# An antibody Fv against a bacterial nuclease domain, substitution by substitution

The starting design was an antibody Fv set against the strands and loops of a bacterial protein, the Phage-Barnase-EndoU-ColicinE5/D-RelE like nuclease 2 domain-containing protein. All structures and binding outcomes here came from a structure prediction model, not from measurement.

Target: MFSVNKVPIRLTEKQWGHIIKRHPELKGQKEKITETISEPDFIQEGDEGTFISIRHYSKTPLTEKYCIVVYREVNKQEGFVITAYFATKPVKWRRTLWKR

Starting Fv: VH: QVQLVESGGGVVQPGRSLRLSCAASGFTFSDYWMHWVRQAPGKGLEWVAVISSDGDEKYYADSVKGRFTISRDNSKNTLYLQMNSLRAEDTAVYYCARDTSDGNISGLALDIWGQGTMVTVSS VL: DIQMTQSPSTLSASVGDRVTITCRASQSISLLFAWYQQKPGKAPKLLIYKVDDLESGVPLRFSGSGSGTEFTLTISSLQPDDFATYYCQQGSSKNTFGQGTKVEIK

Predicted starting complex, target first:
Amino acid sequence: MFSVNKVPIRLTEKQWGHIIKRHPELKGQKEKITETISEPDFIQEGDEGTFISIRHYSKTPLTEKYCIVVYREVNKQEGFVITAYFATKPVKWRRTLWKR
Amino acid sequence: QVQLVESGGGVVQPGRSLRLSCAASGFTFSDYWMHWVRQAPGKGLEWVAVISSDGDEKYYADSVKGRFTISRDNSKNTLYLQMNSLRAEDTAVYYCARDTSDGNISGLALDIWGQGTMVTVSS
Amino acid sequence: DIQMTQSPSTLSASVGDRVTITCRASQSISLLFAWYQQKPGKAPKLLIYKVDDLESGVPLRFSGSGSGTEFTLTISSLQPDDFATYYCQQGSSKNTFGQGTKVEIK
């Protein structure tokens, strides 16, 4: 999958296993991670140089939620997903870097 | 010709106010996030503020927060900086600058700069 | 807040020299990193963005590198037009500039 910066972002099977262990609501919802990175509604500044892609979904296993994906761009040819989860709303205190 | 032109600089006493303007031409102003950056005489660059393309997101350096307000009028292709409670340390050349928002995350780089306008705050 | 520290503060070099300027961040930053050139009495000019992408019209002798906390601007063969002050900038948190590096003729 590619970020809005056109950086390839990977989600390894190992990292996917960690994500669904911590956030069981994402089980069966892997494609929402791909959609959220590729076509977010907006992107917030994360900690330590990370990005947070955010996309609204009217329908999830938990009803209406935002999909929140934290990722890192290591360089222009490499990036990876750190974590993902559903939330009722994103935090308001983080700086917005990009909007659709 | 992509161009940014600042105006409204001058000499003022501490505690007074000034409003800077930046007129944009040669590009679709409403597509771009915009910044103010200042430079005190003989000193380095200091980022001041940013505003999103639609005007809904505004962020400030701690040194100016609560005193300065960034705004824009997309119908007039104009960026503004309202500077209240001016202090001697606000003395600088003020530049407006365009963010590289063309398919990139905002805050990446400042690709177009104006010539600057001088603000002098002295007794 | 993230501090950006450039080294050296002043650099004396001759035409044809390879010049290297380093910028260090106080904590890890993203690819939101750029280099600017400024000549006396003029506005800054963008040279490099996204760490290593050259802005349109910038000579190929300029290059950028780095990640995390350390970033480098290199001029492979210094030209007379390159005597200027150079600034790094990070855009991750509150857009912080380095203090500048003045490149002077030796």
């Amino acid at each position: 999958m590619f970020s809005v910066n056109k950086v390839p972002i990977r989600l390894t099977e190992k990292q996917w296993g960690h994500i669904i262990k911590r956030h069981p609501e994402l089980k069966g919802q892997k494609e929402k991670i791909t959609e959220t990175i590729s076509e977010p509604d907006f992107i917030q500044e994360g900690d330590e140089g990370t990005f947070i892609s955010i996309r609204h979904y009217s329908k999830t296993p938990l009803t209406e939620k935002y999909c929140i994906v934290v990722y890192r761009e290591v360089n222009k040819q490499e990036g990876f997903v750190i974590t993902a989860y559903f939330a009722t709303k994103p935090v308001k205190w983080r700086r917005t870097l990009w909007k659709r | 010709q992509v161009q940014l032109v600042e105006s409204g600089g001058g000499v003022v006493q501490p505690g007074r106010s000034l409003r800077l303007s930046c007129a944009a031409s040669g590009f679709t102003f409403s597509d771009y996030w915009m910044h103010w950056v200042r430079q005190a005489p003989g000193k380095g660059l200091e980022w001041v503020a940013v505003i999103s393309s639609d005007g809904d997101e505004k962020y400030y350096a701690d040194s100016v927060k609560g005193r300065f307000t960034i705004s824009r009028d997309n119908s007039k292709n104009t960026l503004y900086l309202q500077m209240n409670s001016l202090r001697a340390e606000d003395t600088a050349v003020y530049y407006c600058a365009r963010d590289t928002s063309d398919g990139n995350i905002s805050g990446l780089a400042l690709d177009i700069w104006g010539q600057g306008t001088m603000v002098t705050v002295s007794s | 807040d993230i501090q950006m520290t450039q080294s050296p503060s002043t650099l004396s070099a001759s035409v044809g020299d390879r010049v290297t300027i380093t910028c260090r961040a106080s904590q890890s930053i993203s690819l939101l990193f750029a280099w600017y050139q400024q000549k006396p009495g003029k506005a800054p000019k963008l040279l490099i963005y996204k760490v290593d992408d050259l802005e349109s019209g910038v000579p190929l002798r300029f290059s950028g590198s780095g990640s995390g906390t350390e970033f480098t601007l290199t001029i492979s063969s210094l030209q007379p037009d390159d005597f200027a002050t150079y600034y790094c900038q990070q855009g991750s948190s509150k857009n912080t500039f380095g203090q500048g590096t003045k490149v002077e003729i030796k």

Binder residues are marked HC (heavy chain) or LC (light chain) and numbered sequentially along each chain; unmarked residues are the target's.

The HC loops covered the stretch from Arg95 to Lys99, with HC Ile105 lying against Asn5, Ile43, Phe51, Leu97 and Trp98. The LC reached Glu45, the region from Glu48 to Phe51, and a segment ending at Lys76. Each variant was made from, and compared with, the best design so far, called the template.

## The HC loops and the edge at Lys76

The first variant combined HC E57D, HC Y59R, HC S106G and LC S93N. HC Glu57 had touched Thr96, and HC Tyr59 had rested on Arg95 while hydrogen bonding to the Thr96 backbone. The backbones of HC Ser106 and LC Ser93 had bonded to Leu97 and Glu45, respectively.

Predicted binding was weaker. HC Asp57 gained a salt bridge to Lys99 and LC Asn93 kept its bond, but HC Arg59 lost Thr96 and HC Gly106 left Leu97. Those losses probably outweighed the new charge pair.

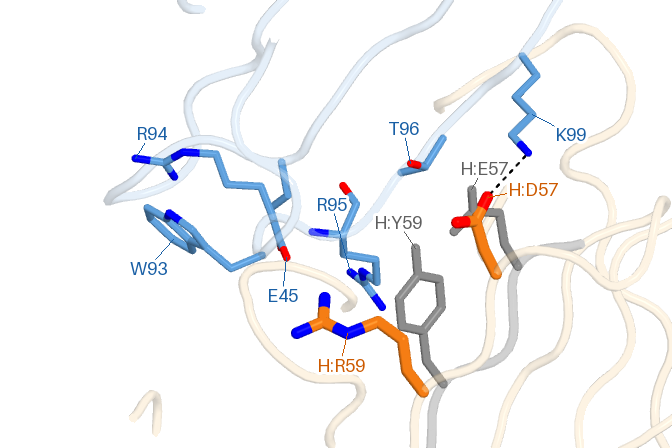
HC Y59R and HC E57D near Arg95, Thr96 and Lys99, with old side chains gray, new ones orange and target residues blue. Each close-up shows one of several predicted models, with close polar atoms joined by dashes; the text goes by what most predictions agree on, which may be fewer bonds.

Next came HC D102S, at a position without steady contact, and HC S106I, where serine had lain against Leu97. Predicted binding was stronger, and this became the template. HC Ile106 kept the backbone bond and packing with Leu97, HC Ser102 stayed free, and HC Tyr59 engaged Thr96 more fully. A hydrophobic neighbor plausibly suited Leu97, though removing the acid may also have helped.

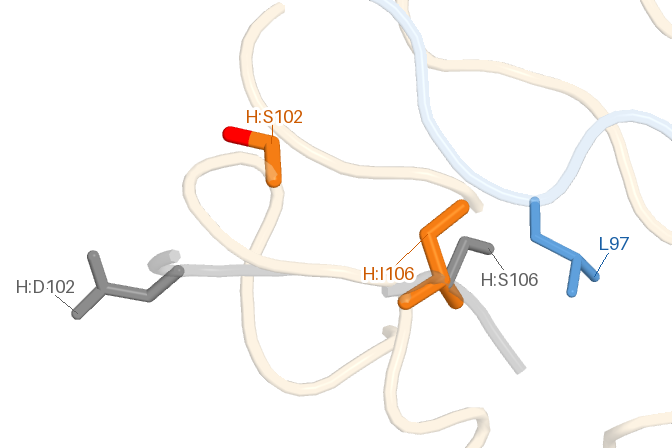
HC S106I and HC D102S, shown with Leu97.

HC S102L changed that free position again, alongside LC D52Q, which replaced a salt bridge partner of Lys76. The pair weakened predicted binding. HC Leu102 found no lasting partner, and LC Gln52 only leaned on Lys76. The lost charge pairing was a likely cause, although contacts with Arg95 and Thr96 also thinned.

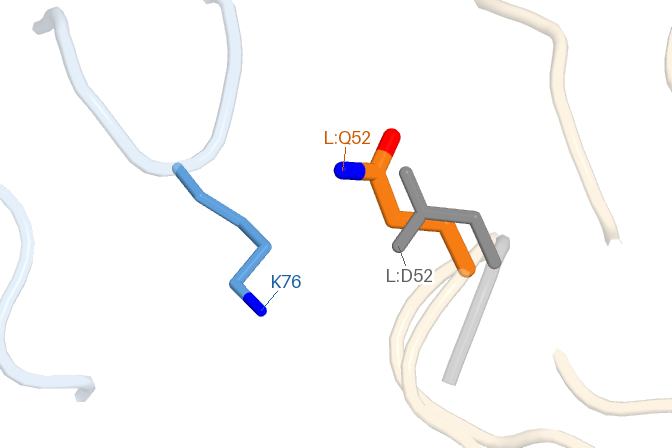
LC D52Q beside Lys76.

Another variant paired HC W33F with HC I105S. In the template, the tryptophan lay against Thr96 and Lys99, and the isoleucine against Val4, Asn5, Ile43 and Phe51. Binding was predicted to be weaker. HC Phe33 spanned Thr96 to Lys99, HC Ser105 only grazed the target, and HC Ile106 took over Asn5 and Ile43. HC Glu57 lost Lys99 and HC Tyr59 loosened on Thr96, which may have mattered, but neither substitution was isolated.

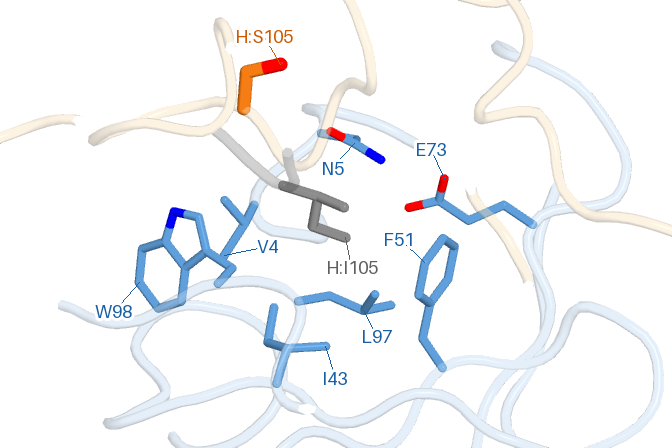
HC I105S among Val4, Asn5, Ile43 and Phe51.

HC W33F was then combined with HC Y59Q, HC L108E and LC L31K. The two aromatics had covered Arg95, Thr96 and Lys99, LC Leu31 had met Glu73 and Asn75, and HC Leu108 had no steady contact. Predicted binding was much weaker. The Fv could not be placed reliably, so there were no new contacts to interpret. Changing both aromatics may have removed too much support.

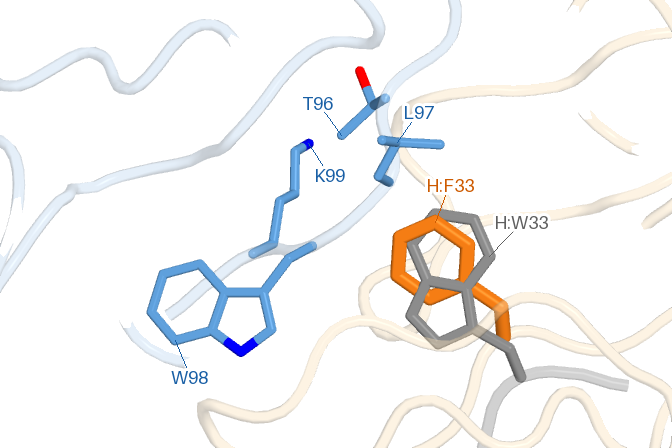
HC W33F with the stretch from Thr96 to Lys99.

HC Y59K and HC I105T replaced the tyrosine on Arg95 and Thr96 and the isoleucine reaching Ile43 and Phe51. The result was weaker predicted binding. HC Thr105 hydrogen bonded to Asn5, while HC Ile106 traded its backbone bond with Leu97 for one with Asn5. HC Lys59 touched only Arg95, so the missing Thr96 bonds and neighboring positive charges were plausible costs.

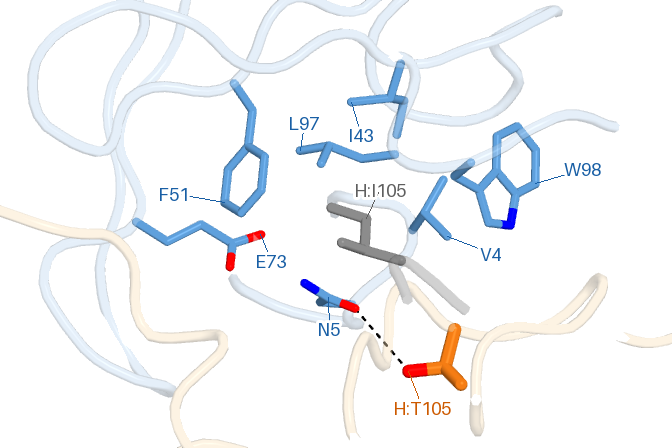
HC I105T near Asn5, Ile43, Phe51 and Leu97.

## The HC CDR3 loop and its surroundings

HC D99R, at a position with no steady target contact, was tried with HC I105S, again removing the isoleucine from Val4, Asn5, Ile43 and Phe51. Predicted binding grew stronger, and both substitutions entered the template.

HC Arg99 hydrogen bonded to the Leu97 backbone. HC Ser105 made only glancing contact, and HC Ile106 gave up its Leu97 backbone bond to engage Asn5 and Ile43. Since HC I105S had also appeared in a losing variant, its effect could not be judged alone. Arginine may have supported the rearranged loop by securing Leu97.

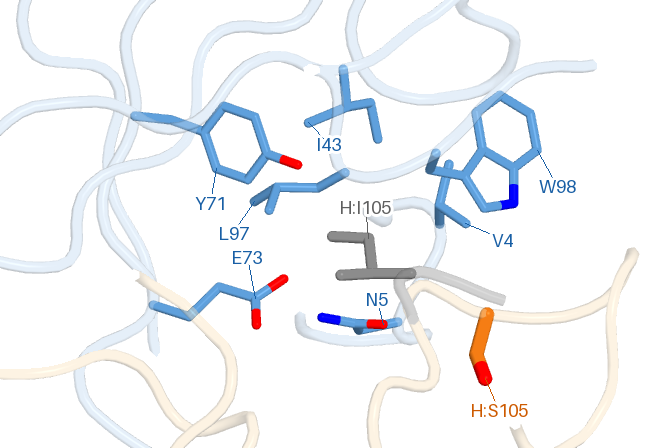
HC I105S with Val4, Asn5, Ile43, Leu97 and Trp98.

HC G103R and HC N104R replaced residues that had brushed Trp98 and Val4, respectively. Predicted binding was essentially unchanged, and the template stayed. Neither arginine settled on the target, though HC Ser102 now met Trp98. These positions seemed exposed enough to accept large side chains.

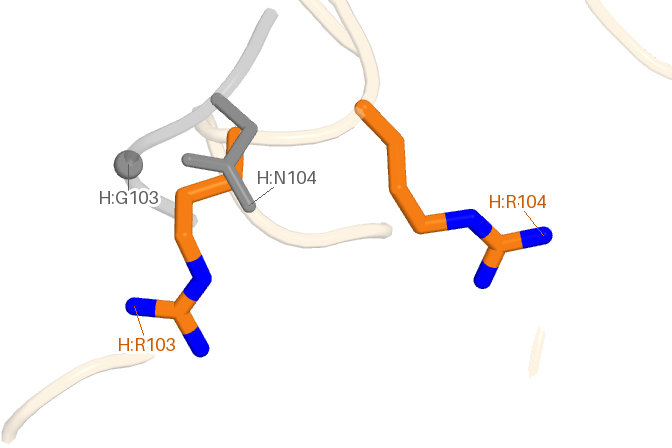
HC G103R and HC N104R, with the old binder laid onto the new pose.

The following variant carried HC D54G, HC G103N, LC K50R and LC S92L. HC Asp54 had paired with Lys99, and the LC Lys50 backbone had bonded to Lys76. HC Gly103 had skimmed Trp98, and LC Ser92 had skimmed Glu45 and Leu97.

Predicted binding stayed about level, so none was kept. HC Gly54 lost the salt bridge, but HC Asp56 and HC Glu57 both paired with Lys99, probably compensating. LC Arg50 bonded to the Asn5 backbone while bringing its charge close to Lys76, perhaps an even trade. LC Leu92 rested on Glu45, and HC Asn103 grazed Val4.

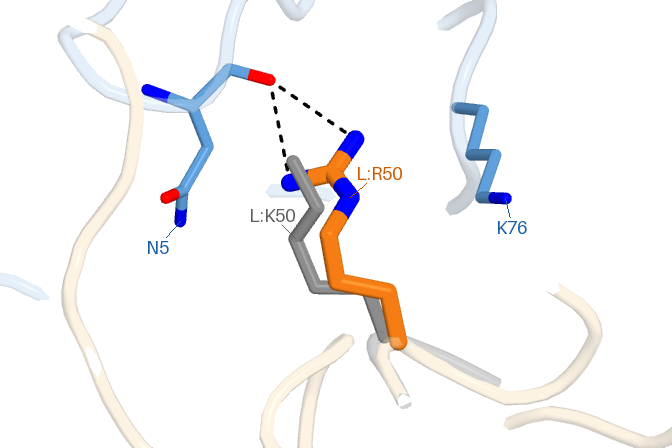
LC K50R with Asn5 and Lys76.

## The HC aromatics and LC CDR1

HC Y59F removed the hydroxyl from the tyrosine that lay on Arg95 and bonded to the Thr96 backbone. With it, LC L31I reshaped the leucine on Glu73, Val74 and Asn75. Predicted binding came out weaker, despite new hydrogen bonds elsewhere. HC Phe59 still touched Arg95 and Thr96 but made no hydrogen bond, and LC Ile31 contacted Asn5 and Asn75. Either the lost hydroxyl or the altered branching could have been responsible.

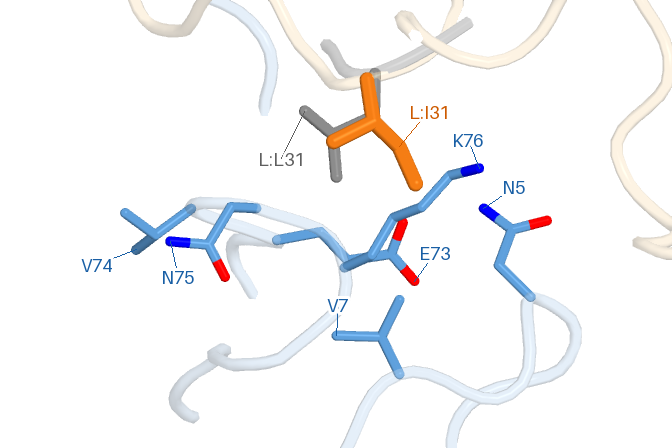
LC L31I near Asn5, Glu73, Val74 and Asn75.

HC Y59D changed the same tyrosine, while LC S30Y enlarged a serine lying against Gly49 and Phe51. This time predicted binding was far weaker. LC Tyr30 left Phe51, reached Glu73 and Val74, and hydrogen bonded to Arg72. HC Asp59 stayed on Arg95 but lost the Thr96 backbone bond. Every replacement of HC Tyr59 had accompanied a decline, suggesting that its ring and hydroxyl mattered, although none was tested alone.

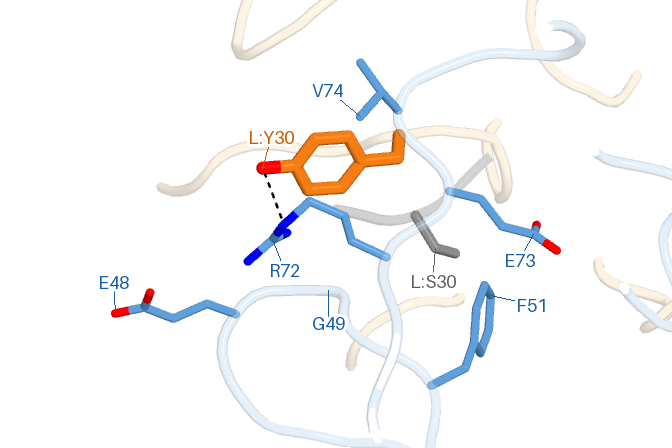
LC S30Y among Gly49, Phe51, Arg72, Glu73 and Val74.

HC W33V came with LC S93H. The tryptophan by now spanned Thr96 to Lys99, and the serine's backbone bonded to Glu45. Predicted binding weakened sharply. LC His93 preserved that bond, whereas HC Val33 made no lasting contact. Valine was probably too short to replace the broad indole ring.

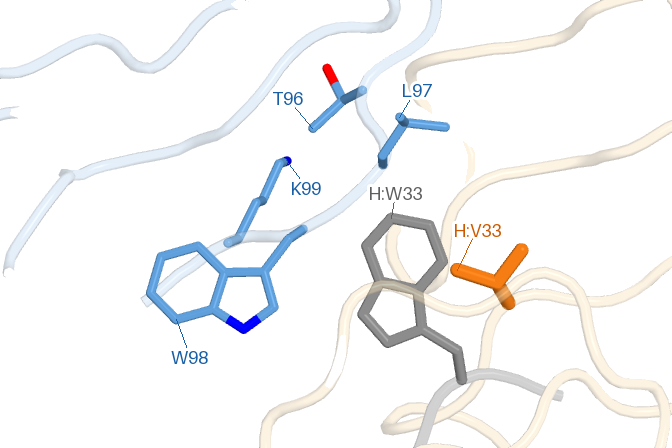
HC W33V facing Thr96, Leu97, Trp98 and Lys99.

LC Q27N, LC L31T, LC L32I and LC D53W were made together. In that order, the old residues had grazed Glu48, covered Glu73 to Asn75, touched Phe51 and formed a salt bridge with Lys76. Much weaker binding was predicted. LC Asn27 lost contact, LC Thr31 held only Glu73, with a hydrogen bond, and LC Ile32 retained Phe51. LC Trp53 lay against Lys76 without pairing its charge, and the LC Lys50 bond there disappeared. As with LC D52Q, losing an acid beside Lys76 was a likely contributor.

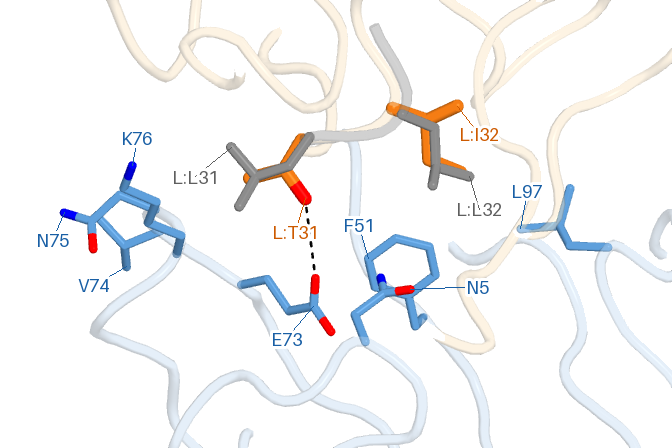
LC L31T and LC L32I near Phe51, Glu73, Val74 and Asn75.

HC W33Y and LC S30I replaced the tryptophan along Thr96 to Lys99 and the serine on Gly49 and Phe51. Predicted binding was far weaker, and no dependable arrangement of the complex emerged. A smaller ring or crowding near Gly49 might explain this, but there were no contacts to check.

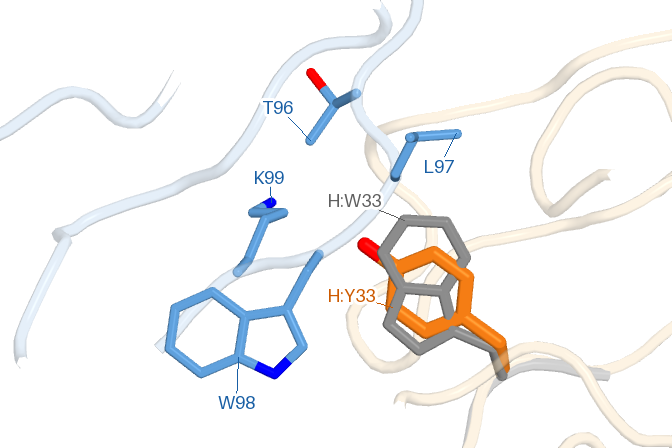
HC W33Y beside Thr96 to Lys99, with the variant laid onto the earlier design's pose.

## The rim near Trp98

HC S53D, HC G103R, HC L108V and LC N95T all changed peripheral positions. HC Gly103 had brushed Trp98, HC Leu108 had brushed Leu97, and the other two had no steady contact. Predicted binding was stronger, and all four were kept.

HC Arg103 lightly touched Val4, Trp98 and Arg100, while the other new residues stayed clear. Elsewhere, the HC Ser102 backbone bonded to Trp98, HC Asn104 met Lys6, and LC Ser28 formed a backbone bond with Gly49, although HC Trp33 and LC Leu31 lost some packing. The benefit may have come indirectly through loop positioning, and no single substitution could be credited.

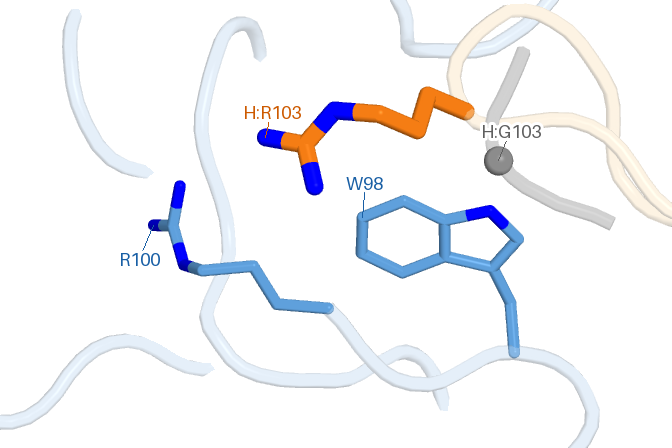
HC G103R with Trp98 and Arg100.

## The whole interface

That variant was the best overall, with a confidently modelled interface and much stronger predicted binding than the start. It carried HC S53D, HC D99R, HC D102S, HC G103R, HC I105S, HC S106I, HC L108V and LC N95T.

Final Fv: VH: QVQLVESGGGVVQPGRSLRLSCAASGFTFSDYWMHWVRQAPGKGLEWVAVISDDGDEKYYADSVKGRFTISRDNSKNTLYLQMNSLRAEDTAVYYCARRTSSRNSIGVALDIWGQGTMVTVSS VL: DIQMTQSPSTLSASVGDRVTITCRASQSISLLFAWYQQKPGKAPKLLIYKVDDLESGVPLRFSGSGSGTEFTLTISSLQPDDFATYYCQQGSSKTTFGQGTKVEIK

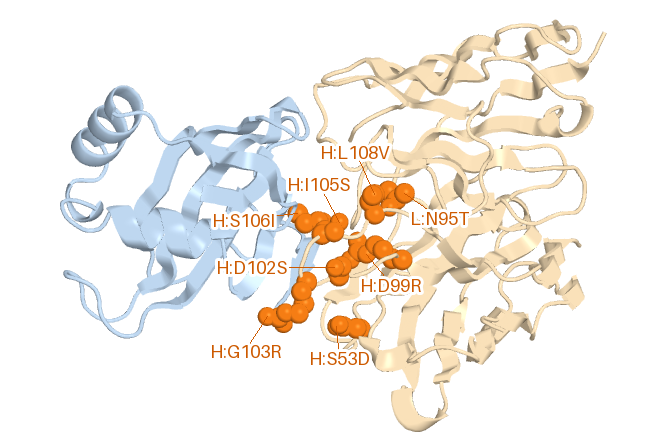
The final complex, with the target pale blue, the binder pale orange and side chains that differ from the start as orange spheres.

Substitutions always came in groups, so the preferences at single positions are inferences. Along Arg95 to Lys99, the predictions favored a broad tryptophan at HC 33, a tyrosine at HC 59 bonding to the Thr96 backbone, and an acid within reach of Lys99. In the center, they favored hydrophobic HC Ile106 against Ile43, Phe51, Leu97 and Trp98, with its backbone bonded to Asn5, in a loop carrying HC Arg99 and a small HC Ser105. On the LC, they favored a small residue at 30, leucines at 31 and 32, and aspartates at both 52 and 53 for Lys76.

HC 103 and HC 104 tolerated large polar side chains. The changes to avoid, by these predictions, were shrinking HC Trp33, replacing HC Tyr59, adding bulk at LC 30 and neutralizing either acid beside Lys76.